# Reshaping an antibody around a histidine on a glutaredoxin family protein

A histidine sits on a loop of this target, a glutaredoxin family protein from an unclassified Prochlorococcus. In the starting antibody Fv, the heavy and light chains met around its ring.

Target sequence: MAAFSLVLYTRKGCCLCEGLEKKLRELKLNKVTPQLSLRVVDIDHQLTPADVRERYNLEVPVMCIGPSDSLHKLIPLPRVSPRLNGEGLLKWLQKTCLNALESF

Starting heavy (VH) and light (VL) sequences: VH: EVQLVESGGGLVQPGGSLRLSCAASGFTLNEYSMHWVRQAPGKGLEWVASITVYLDSTSYADSVKGRFTISADTSKNTAYLQMNSLRAEDTAVYYCAREDDSVDTPHNGFDYWGQGTLVTVSS VL: DIQMTQSPSSLSASVGDRVTITCRASQSSTKLFAWYQQKPGKAPKLLIYSASTLQSGVPSRFSGSRSGTDFTLTISSLQPEDFATYYCQQFNIRTGLWTFGQGTKVEIK

Predicted complex (target, then binder):
């Protein structure tokens, strides 16, 4: 089990969301430190709280990090450049997640 | 008006099982994180388990991991704590509590609590 | 593991007194910190969250502060309804664990 989860907030029809999700699923997230697993949340799903939808309505895609065993507190991550992919994106994620956890 | 009502406590022998319920009213369960907190007689508070429904996320204290299961039924607006392999040290009043974790600040406290249900594990 | 040391374990005070209760975290500061009041036979009541933010409906005589790893609950002028046990609470975002202090009983002098 990965120690942390990368939570991606998305919406159907969001091209930037779809592009980022594809890139993330192609990465070896279980091979980085901290070890990451991907969780995707549709902000329009019936169970998603209304205030989460309102908060991220114009912000998706939004990435957050939290402990995989306890996702009720999440730290938002900086926005990623759409130009990053492959190993560049993976290195950016590793640094950004470690910085978020340290700074919190 | 927000209300949480625990039920299902009682006397049970060591090794037995019990299921606690936390019926919520005045809010929709999936909008908040829900927690179980216990208090042994004459002792302090101990966090037991948490659930955040929309994230499909559960967490447990080490003292109960593998024995207790937290769950929720959103159609009944009710959270549950399934307690298996009960031990004498599990004897406590069990509270359910709500936490607002849906805004941009990373932490809210447990803002509403039920009145608790007593679980006694004794031979 | 973050351990919480709450002090004192009990105190006696008179109505009108200024009361201060401290929790010390063994490591790492976190802003994910709360204070609760509990009266005998009742559920806990949230007073302070995020170390220093007053919960809605809680009297302004209650305040919370943080200095490093020390977290303090202050009651500026103790009232008869404030005789209770007080608990601090912390969430460790790196481990996902909640921890309560052992409690401070505030008794009438």
């Amino acid at each position: 089990m990965a120690a942390f989860s990368l939570v991606l907030y998305t919406r159907k029809g969001c091209c930037l969301c779809e592009g980022l999700e594809k890139k993330l699923r192609e990465l070896k997230l279980n091979k980085v430190t901290p070890q990451l697993s991907l969780r995707v949340v549709d902000i329009d799903h019936q169970l998603t709280p209304a205030d989460v939808r309102e908060r991220y309505n114009l912000e998706v895609p939004v990435m957050c990090i939290g402990p995989s065993d306890s996702l009720h507190k999440l730290i938002p991550l900086p926005r990623v450049s759409p130009r990053l992919n492959g190993e560049g994106l993976l290195k950016w994620l590793q640094k950004t997640c470690l910085n978020a956890l340290e700074s919190f | 008006e927000v209300q949480l009502v625990e039920s299902g406590g009682g006397l049970v022998q060591p090794g037995g099982s019990l299921r606690l319920s936390c019926a919520a009213s005045g809010f929709t369960l999936n909008e908040y994180s829900m927690h179980w907190v216990r208090q042994a007689p004459g002792k302090g508070l101990e966090w037991v388990a948490s659930i955040t429904v929309y994230l499909d996320s559960t967490s447990y204290a080490d003292s109960v991991k593998g024995r207790f299961t937290i769950s929720a039924d959103t159609s009944k607006n009710t959270a549950y704590l399934q307690m298996n392999s009960l031990r004498a040290e599990d004897t406590a009043v069990y509270y359910c509590a709500r936490e607002d974790d849906s805004v941009d600040t990373p932490h809210n406290g447990f803002d509403y609590w039920g009145q608790g249900t007593l679980v006694t594990v004794s031979s | 593991d973050i351990q919480m040391t709450q002090s004192p374990s009990s105190l006696s005070a008179s109505v009108g007194d200024r009361v201060t209760i401290t929790c010390r975290a063994s490591q790492s500061s976190t802003k994910l910190f709360a204070w609760y009041q509990q009266k005998p036979g009742k559920a806990p009541k949230l007073l302070i969250y995020s170390a220093s933010t007053l919960q809605s409906g809680v009297p302004s005589r209650f305040s919370g502060s943080r200095s490093g790893t020390d977290f303090t609950l202050t009651i500026s002028s103790l009232q008869p309804e404030d005789f209770a046990t007080y608990y601090c609470q912390q969430f460790n975002i790196r481990t996902g664990l909640w921890t309560f202090g052992q409690g401070t009983k505030v008794e009438i002098k």

All structures and all shifts in binding described here were computed, and none was checked by measurement. Numbering runs sequentially along each chain and follows no antibody scheme. Each variant was built from, and compared with, the best design up to that point, called the parent.

The histidine, target His72, lay against heavy Ser33 and Thr52 and light Phe91 and Trp98. To one side, heavy CDR-H1 and CDR-H2 reached target Tyr9, Leu47 and Leu71. To the other, the light chain met target Lys73, Leu101 and Phe104.

## The heavy-chain loops

As a variant of the starting design, heavy Tyr54→Met/Glu99→Leu was predicted to be a far weaker binder. Tyr54 had hydrogen-bonded to target Tyr9 while resting against Val41, Leu47, Thr48 and Pro49, and Glu99 had formed a salt bridge with target Lys73. Methionine lacks the ring and hydroxyl, and leucine lacks the charge. The variant could not be placed reliably on the target, and either loss may have been responsible.

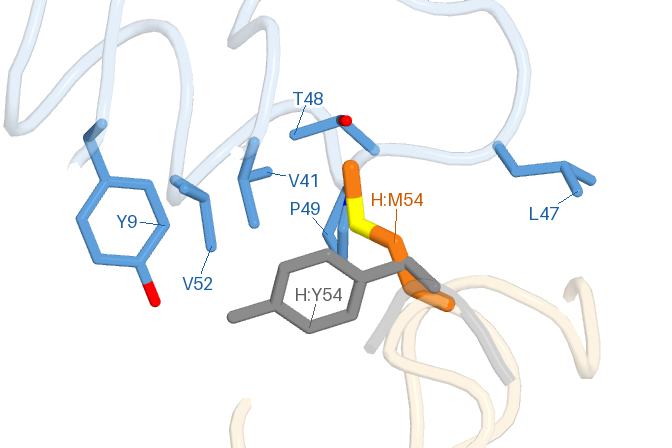
Heavy Tyr54→Met laid onto the parent's pose, with the old side chain in gray, the new one in orange, and target residues including Tyr9, Val41, Leu47 and Pro49 in blue. The close-ups each come from a single predicted structure, whose polar contacts are dashed; a bond that most other predictions lack is treated as absent in the text.

Heavy Ser57→Glu was predicted to be a major setback. The serine had nestled against target Leu71 and hydrogen-bonded to its backbone, whereas the variant had no trustworthy pose. A hydroxyl can donate a hydrogen bond at short range, so the longer, charged glutamate probably suited neither the space nor the partner.

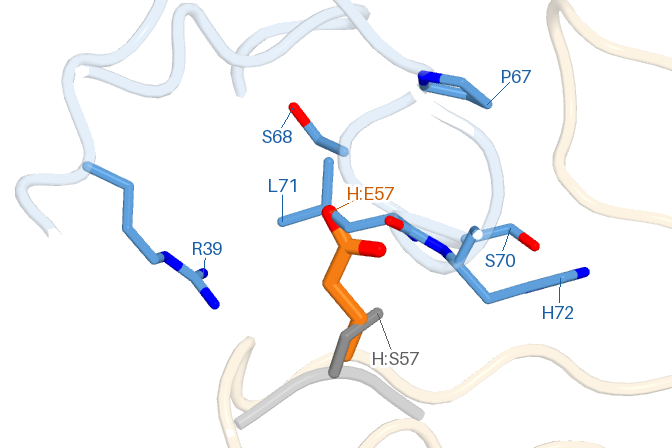
Heavy Ser57→Glu laid onto the parent's pose, near target Arg39, Ser70, Leu71 and His72.

The complex with the heavy Thr105→Ile variant was predicted to hold about as tightly as the parent's. Neither side chain at this CDR-H3 position kept a steady contact with the target. Elsewhere, heavy Glu31 gained contact with target Pro49, while light Leu32 left target Phe104 and light Phe91 left His72. The change was not kept.

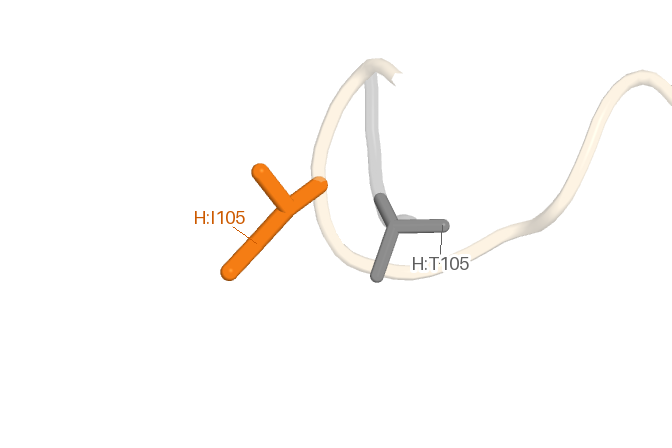
Heavy Thr105→Ile, with no target residue close enough to be drawn.

The heavy Asn30→Ser/Ser57→Leu variant was expected to bind much less avidly than the parent, and its placement was uncertain. Asn30 had hydrogen-bonded to the backbone of target Leu47, which a shorter serine might not reach. Leucine at 57 could not make the bond to target Leu71 at all. This fits a need for a small polar residue at 57, though the accompanying change clouds that reading.

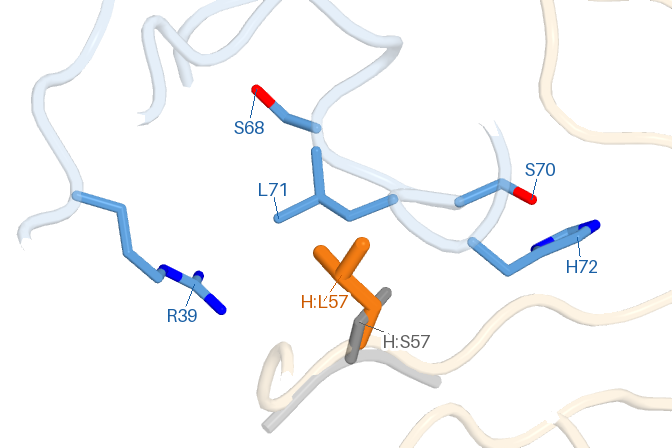
Heavy Ser57→Leu laid onto the parent's pose, near target Ser70, Leu71 and His72.

## Where the light chain meets CDR-H3

Light Phe91→Tyr yielded a binder predicted to grip the target more firmly, and it became the parent. Tyrosine preserved the ring's contacts with target His72 and Lys73. Light Gly96 gained a backbone hydrogen bond to target Ser70, while heavy Ser102 lost its bond to target Asp51. The added hydroxyl had no target partner of its own here, so it may have helped by settling CDR-L3 into a slightly different position.

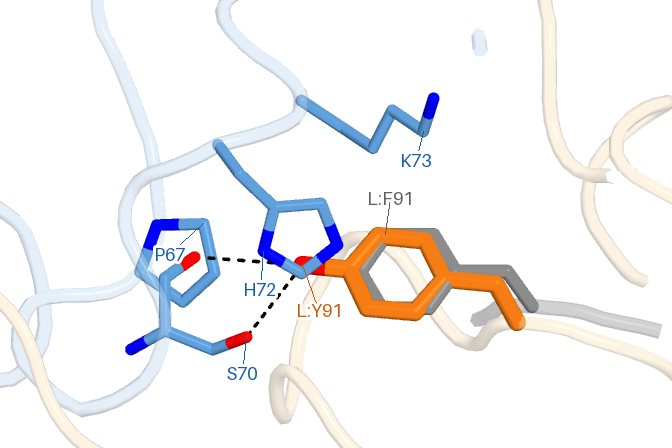
Light Phe91→Tyr beside target Ser70, His72 and Lys73.

For light Leu32→Ile/Arg94→His, the computed verdict was strongly unfavorable. Arg94 had lain against target Leu101 and hydrogen-bonded to its backbone, but the shorter histidine only grazed Leu101 and Phe4. Ile32 kept the contact with target Lys73 and added Phe104. Among other shifts, light Trp98 gained a hydrogen bond to target His72, and heavy His107 lost its backbone bond to Lys73. The cost could not be assigned to either change alone.

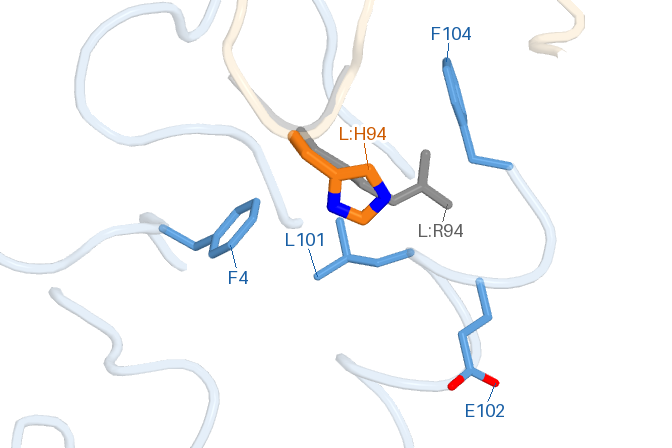
Light Arg94→His near target Phe4, Leu101 and Phe104.

Heavy Ser59→Tyr/Asp104→Pro was modelled as a much weaker binder than the parent. Tyr59 extended the serine's contact with target Ser70 to Asp69. Pro104 settled against target Tyr56 and Pro76 but gave up the aspartate's salt bridge with Arg55. Heavy Glu99 and light Trp98 also lost their contacts with target His72, and light Gly96 lost its bond to Ser70. The new packing apparently did not repay these losses.

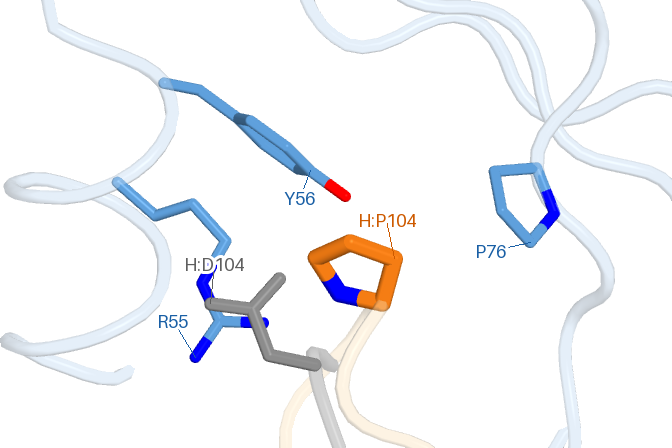
Heavy Asp104→Pro near target Arg55, Tyr56 and Pro76.

Heavy Ser33→Thr/Thr105→Ile was predicted to be an improvement, and both changes passed into the new parent. Thr33 rested on target His72 as the serine had. This time Ile105 reached target Ile75 and Phe104, nonpolar partners well suited to its branched hydrocarbon side chain. Light Tyr91 gained a hydrogen bond to His72 and light Arg94 one to the Phe104 backbone, although heavy Glu31 came near the similarly charged target Asp51. Because isoleucine alone had been neutral in an earlier parent, any benefit from it may depend on heavy Thr33 or light Tyr91.

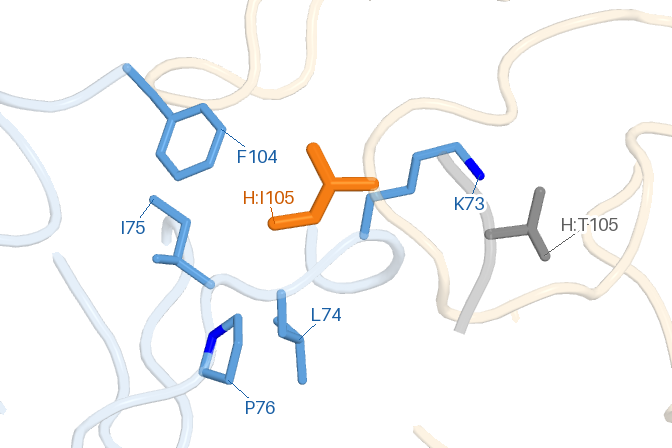
Heavy Thr105→Ile near target Lys73, Ile75 and Phe104, with the old binder laid onto the new pose.

## The flanks at target Leu47 and Phe104

The complex with heavy Asn30→Ile/Tyr54→Val was predicted to hold far less tightly than the parent's, and no dependable pose emerged. Neither replacement could supply the old side-chain hydrogen bonds, from Asn30 to the target Leu47 backbone and from Tyr54 to target Tyr9. Valine was probably also too small to span target Val41, Thr48, Pro49 and Val52 as the ring had.

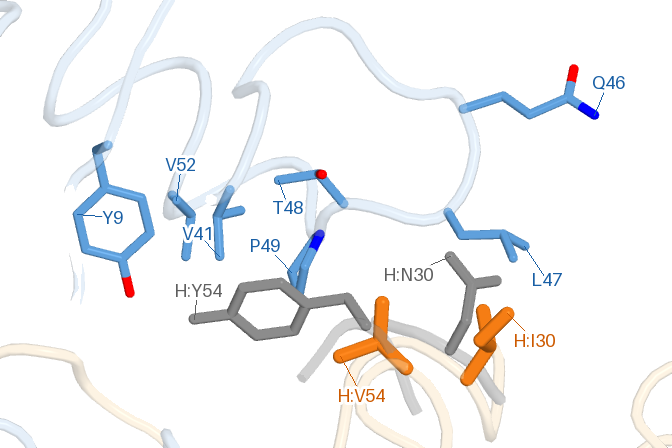
Heavy Asn30→Ile/Tyr54→Val near target Tyr9, Val41, Leu47, Pro49 and Val52.

The light Thr30→Ser variant was predicted to bind less avidly than the parent. Threonine had made no steady target contact, and serine merely brushed target Phe104, so the local contacts do not explain the result. Farther away, light Tyr91 lost its hydrogen bond to target His72, and heavy Glu31 lost one to the target Ala50 backbone. The missing methyl group may have helped to shape CDR-L1.

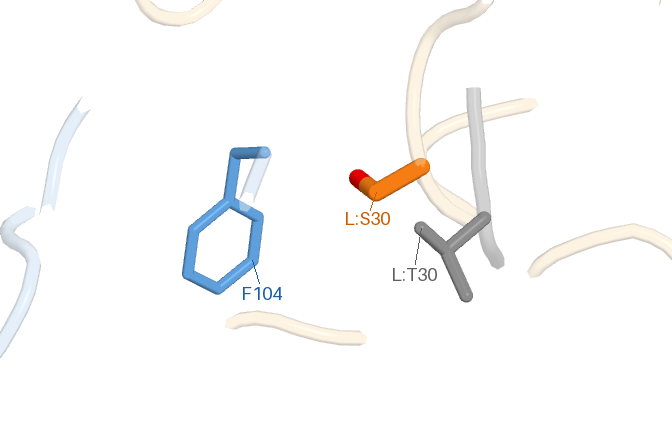
Light Thr30→Ser beside target Phe104.

Heavy Tyr54→Asp/light Arg94→Lys yielded a binder expected to grip much less firmly, with no reliable placement. Aspartate put a short, charged group where the ring had covered a largely nonpolar patch. Lysine kept the positive charge but lacked the branched tip of arginine, which had bonded to the backbones of target Leu101 and Phe104. The earlier results pointed toward Tyr54, without isolating it.

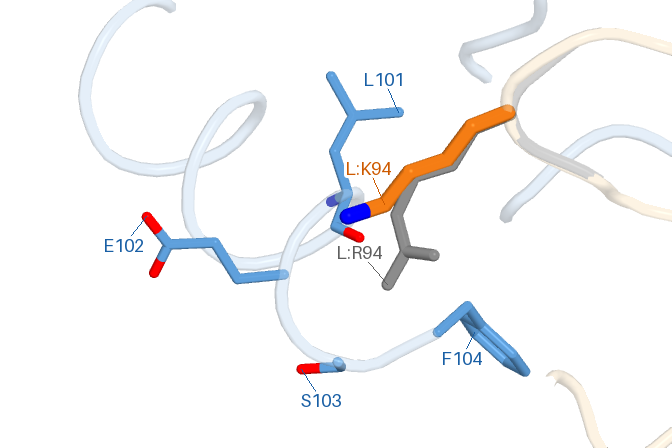
Light Arg94→Lys laid onto the parent's pose, near target Leu101, Glu102 and Phe104.

For heavy Asn30→Val/light Tyr91→Leu, the predicted verdict was neutral, and the parent stayed. Val30 traded the hydrogen bond to target Leu47 for packing against it. Leu91 still touched target His72 and Lys73, without the tyrosine's hydrogen bond. Heavy Glu99 also lost a bond to His72, but heavy Asp100 gained a backbone bond to Lys73, and heavy Glu31 no longer crowded target Asp51. Gains and losses may have cancelled. Evidently Asn30 was replaceable in this setting, which cast more suspicion on its partner changes in earlier variants.

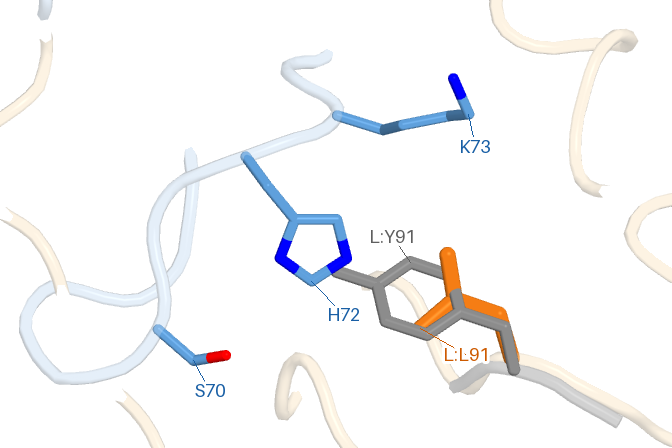
Light Tyr91→Leu beside target Ser70, His72 and Lys73.

## The rim, from target Asp51 to Leu101

Heavy Asp56→Glu/Asp101→Asn was predicted to be a stronger binder and became the parent. Position 56 only skimmed target Arg39 with either side chain. Asp101 had sat near target Asp51, acid beside acid, whereas the uncharged asparagine lightly touched His72. Heavy Glu31 also lost its close approach to Asp51, along with its bond to Ala50. Heavy Thr52 switched from packing on His72 to hydrogen-bonding with it, and heavy Ser50 came against that ring. Relief of charge repulsion is a plausible explanation, though neither change was tried alone.

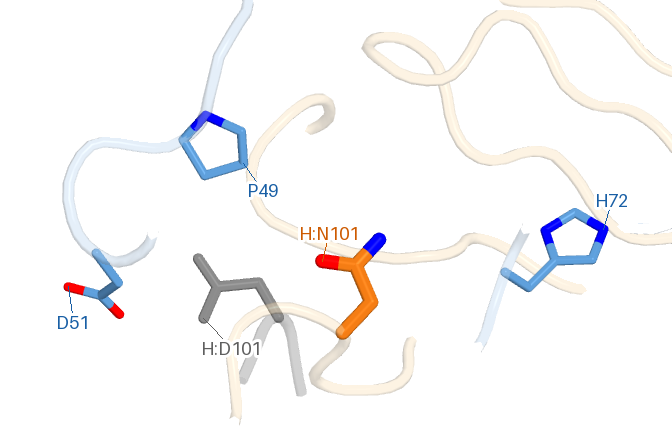
Heavy Asp101→Asn near target Pro49, Asp51 and His72.

Light Leu32→Ile, now by itself, was expected to be a setback. Isoleucine pressed against target Lys73 and Phe104, which leucine had only grazed, and heavy Val103 gained contact with target Arg55 and Tyr56. However, light Trp98 lost contact with target His72, and heavy Ser102 lost a backbone bond to Arg55. Branching nearer the backbone may have nudged the surrounding loops, so that extra packing at the edge came at the center's expense.

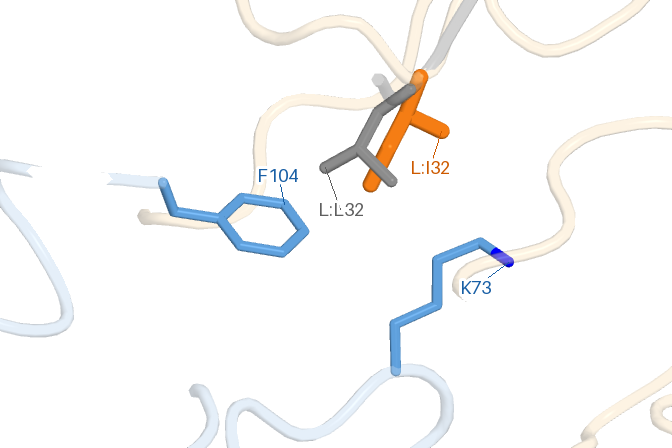
Light Leu32→Ile beside target Lys73 and Phe104.

The complex with heavy Val103→Tyr was computed to hold about as tightly as the parent's. Like valine, the larger ring made only glancing contact with target Arg55, suggesting that its bulk found little to rest on. Heavy Ser102 gained packing with target Asp51 and light Ile93 with Phe104, but the change was not kept.

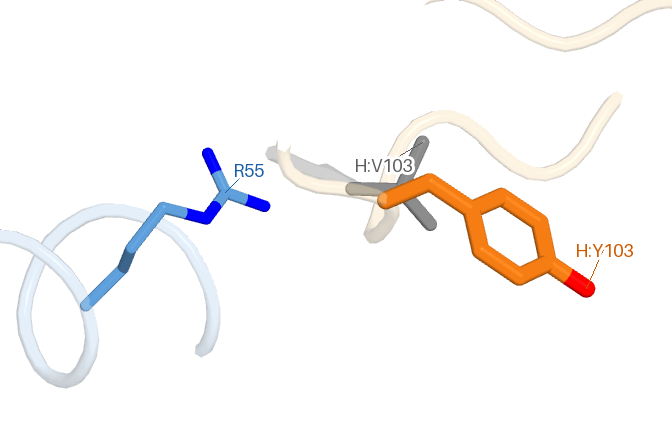
Heavy Val103→Tyr beside target Arg55.

The light Arg94→Val variant was expected to bind about as well as the parent, which was retained. Valine gave up the hydrogen bond to the target Leu101 backbone and just brushed Phe4 and Pro67, while heavy Ser102 gained packing with target Asp51. That bond therefore seemed dispensable here, and its loss alone was a poor explanation for the earlier histidine and lysine variants.

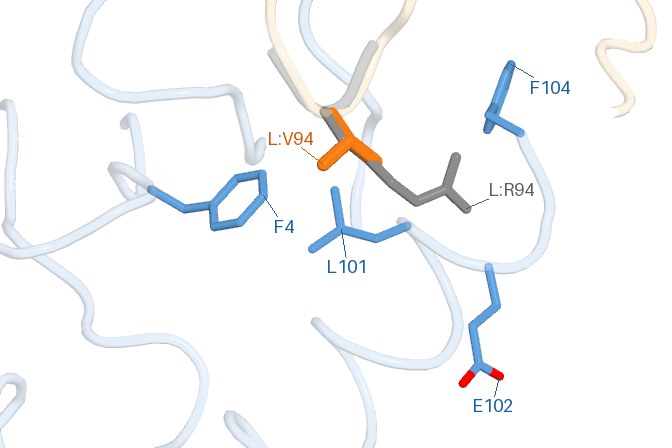
Light Arg94→Val near target Phe4, Leu101 and Phe104.

## The interface as a whole

The best design overall carried heavy Ser33→Thr/Asp56→Glu/Asp101→Asn/Thr105→Ile and light Phe91→Tyr. It was predicted to bind far better than the starting design, with a confidently modelled interface.

Final sequences: VH: EVQLVESGGGLVQPGGSLRLSCAASGFTLNEYTMHWVRQAPGKGLEWVASITVYLESTSYADSVKGRFTISADTSKNTAYLQMNSLRAEDTAVYYCAREDNSVDIPHNGFDYWGQGTLVTVSS VL: DIQMTQSPSSLSASVGDRVTITCRASQSSTKLFAWYQQKPGKAPKLLIYSASTLQSGVPSRFSGSRSGTDFTLTISSLQPEDFATYYCQQYNIRTGLWTFGQGTKVEIK

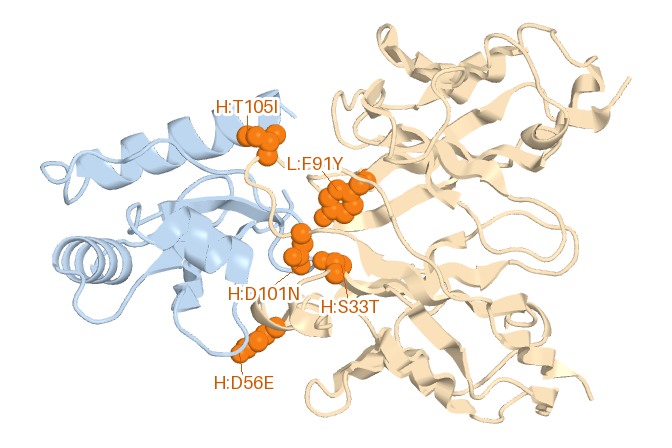
The whole final complex, with the target in pale blue, the binder in pale orange, and side chains that differ from the start as orange spheres.

The predictions favored a binder that encloses target His72 and Lys73. Small hydroxyl-bearing residues at heavy 33, 50, 52 and 59 surrounded the histidine, with light Trp98 against it. Heavy Glu99 supplied the counter-charge for the lysine, and light Tyr91 lay alongside. Tyrosine was preferred to phenylalanine there, although leucine was tolerated with a second change.

On one flank, the predictions favored tyrosine at heavy 54, covering a nonpolar patch and bonding to target Tyr9, and serine at heavy 57, bonding to the target Leu71 backbone. Every variant that replaced either fared far worse, though only Ser57→Glu was tried alone. On the other flank, they favored nonpolar packing on target Ile75 and Phe104, provided by heavy Ile105 and Pro106. Heavy 30, heavy 103 and light 94 each tolerated some substitution.

The predictions argued against bulk or charge at heavy 57, trimming light Thr30, and isoleucine at light 32. More tentatively, they discouraged acidic side chains near target Asp51 and pairing tyrosine at heavy 59 with proline at heavy 104. Added packing at the rim was not favored when contacts around target His72 were lost with it.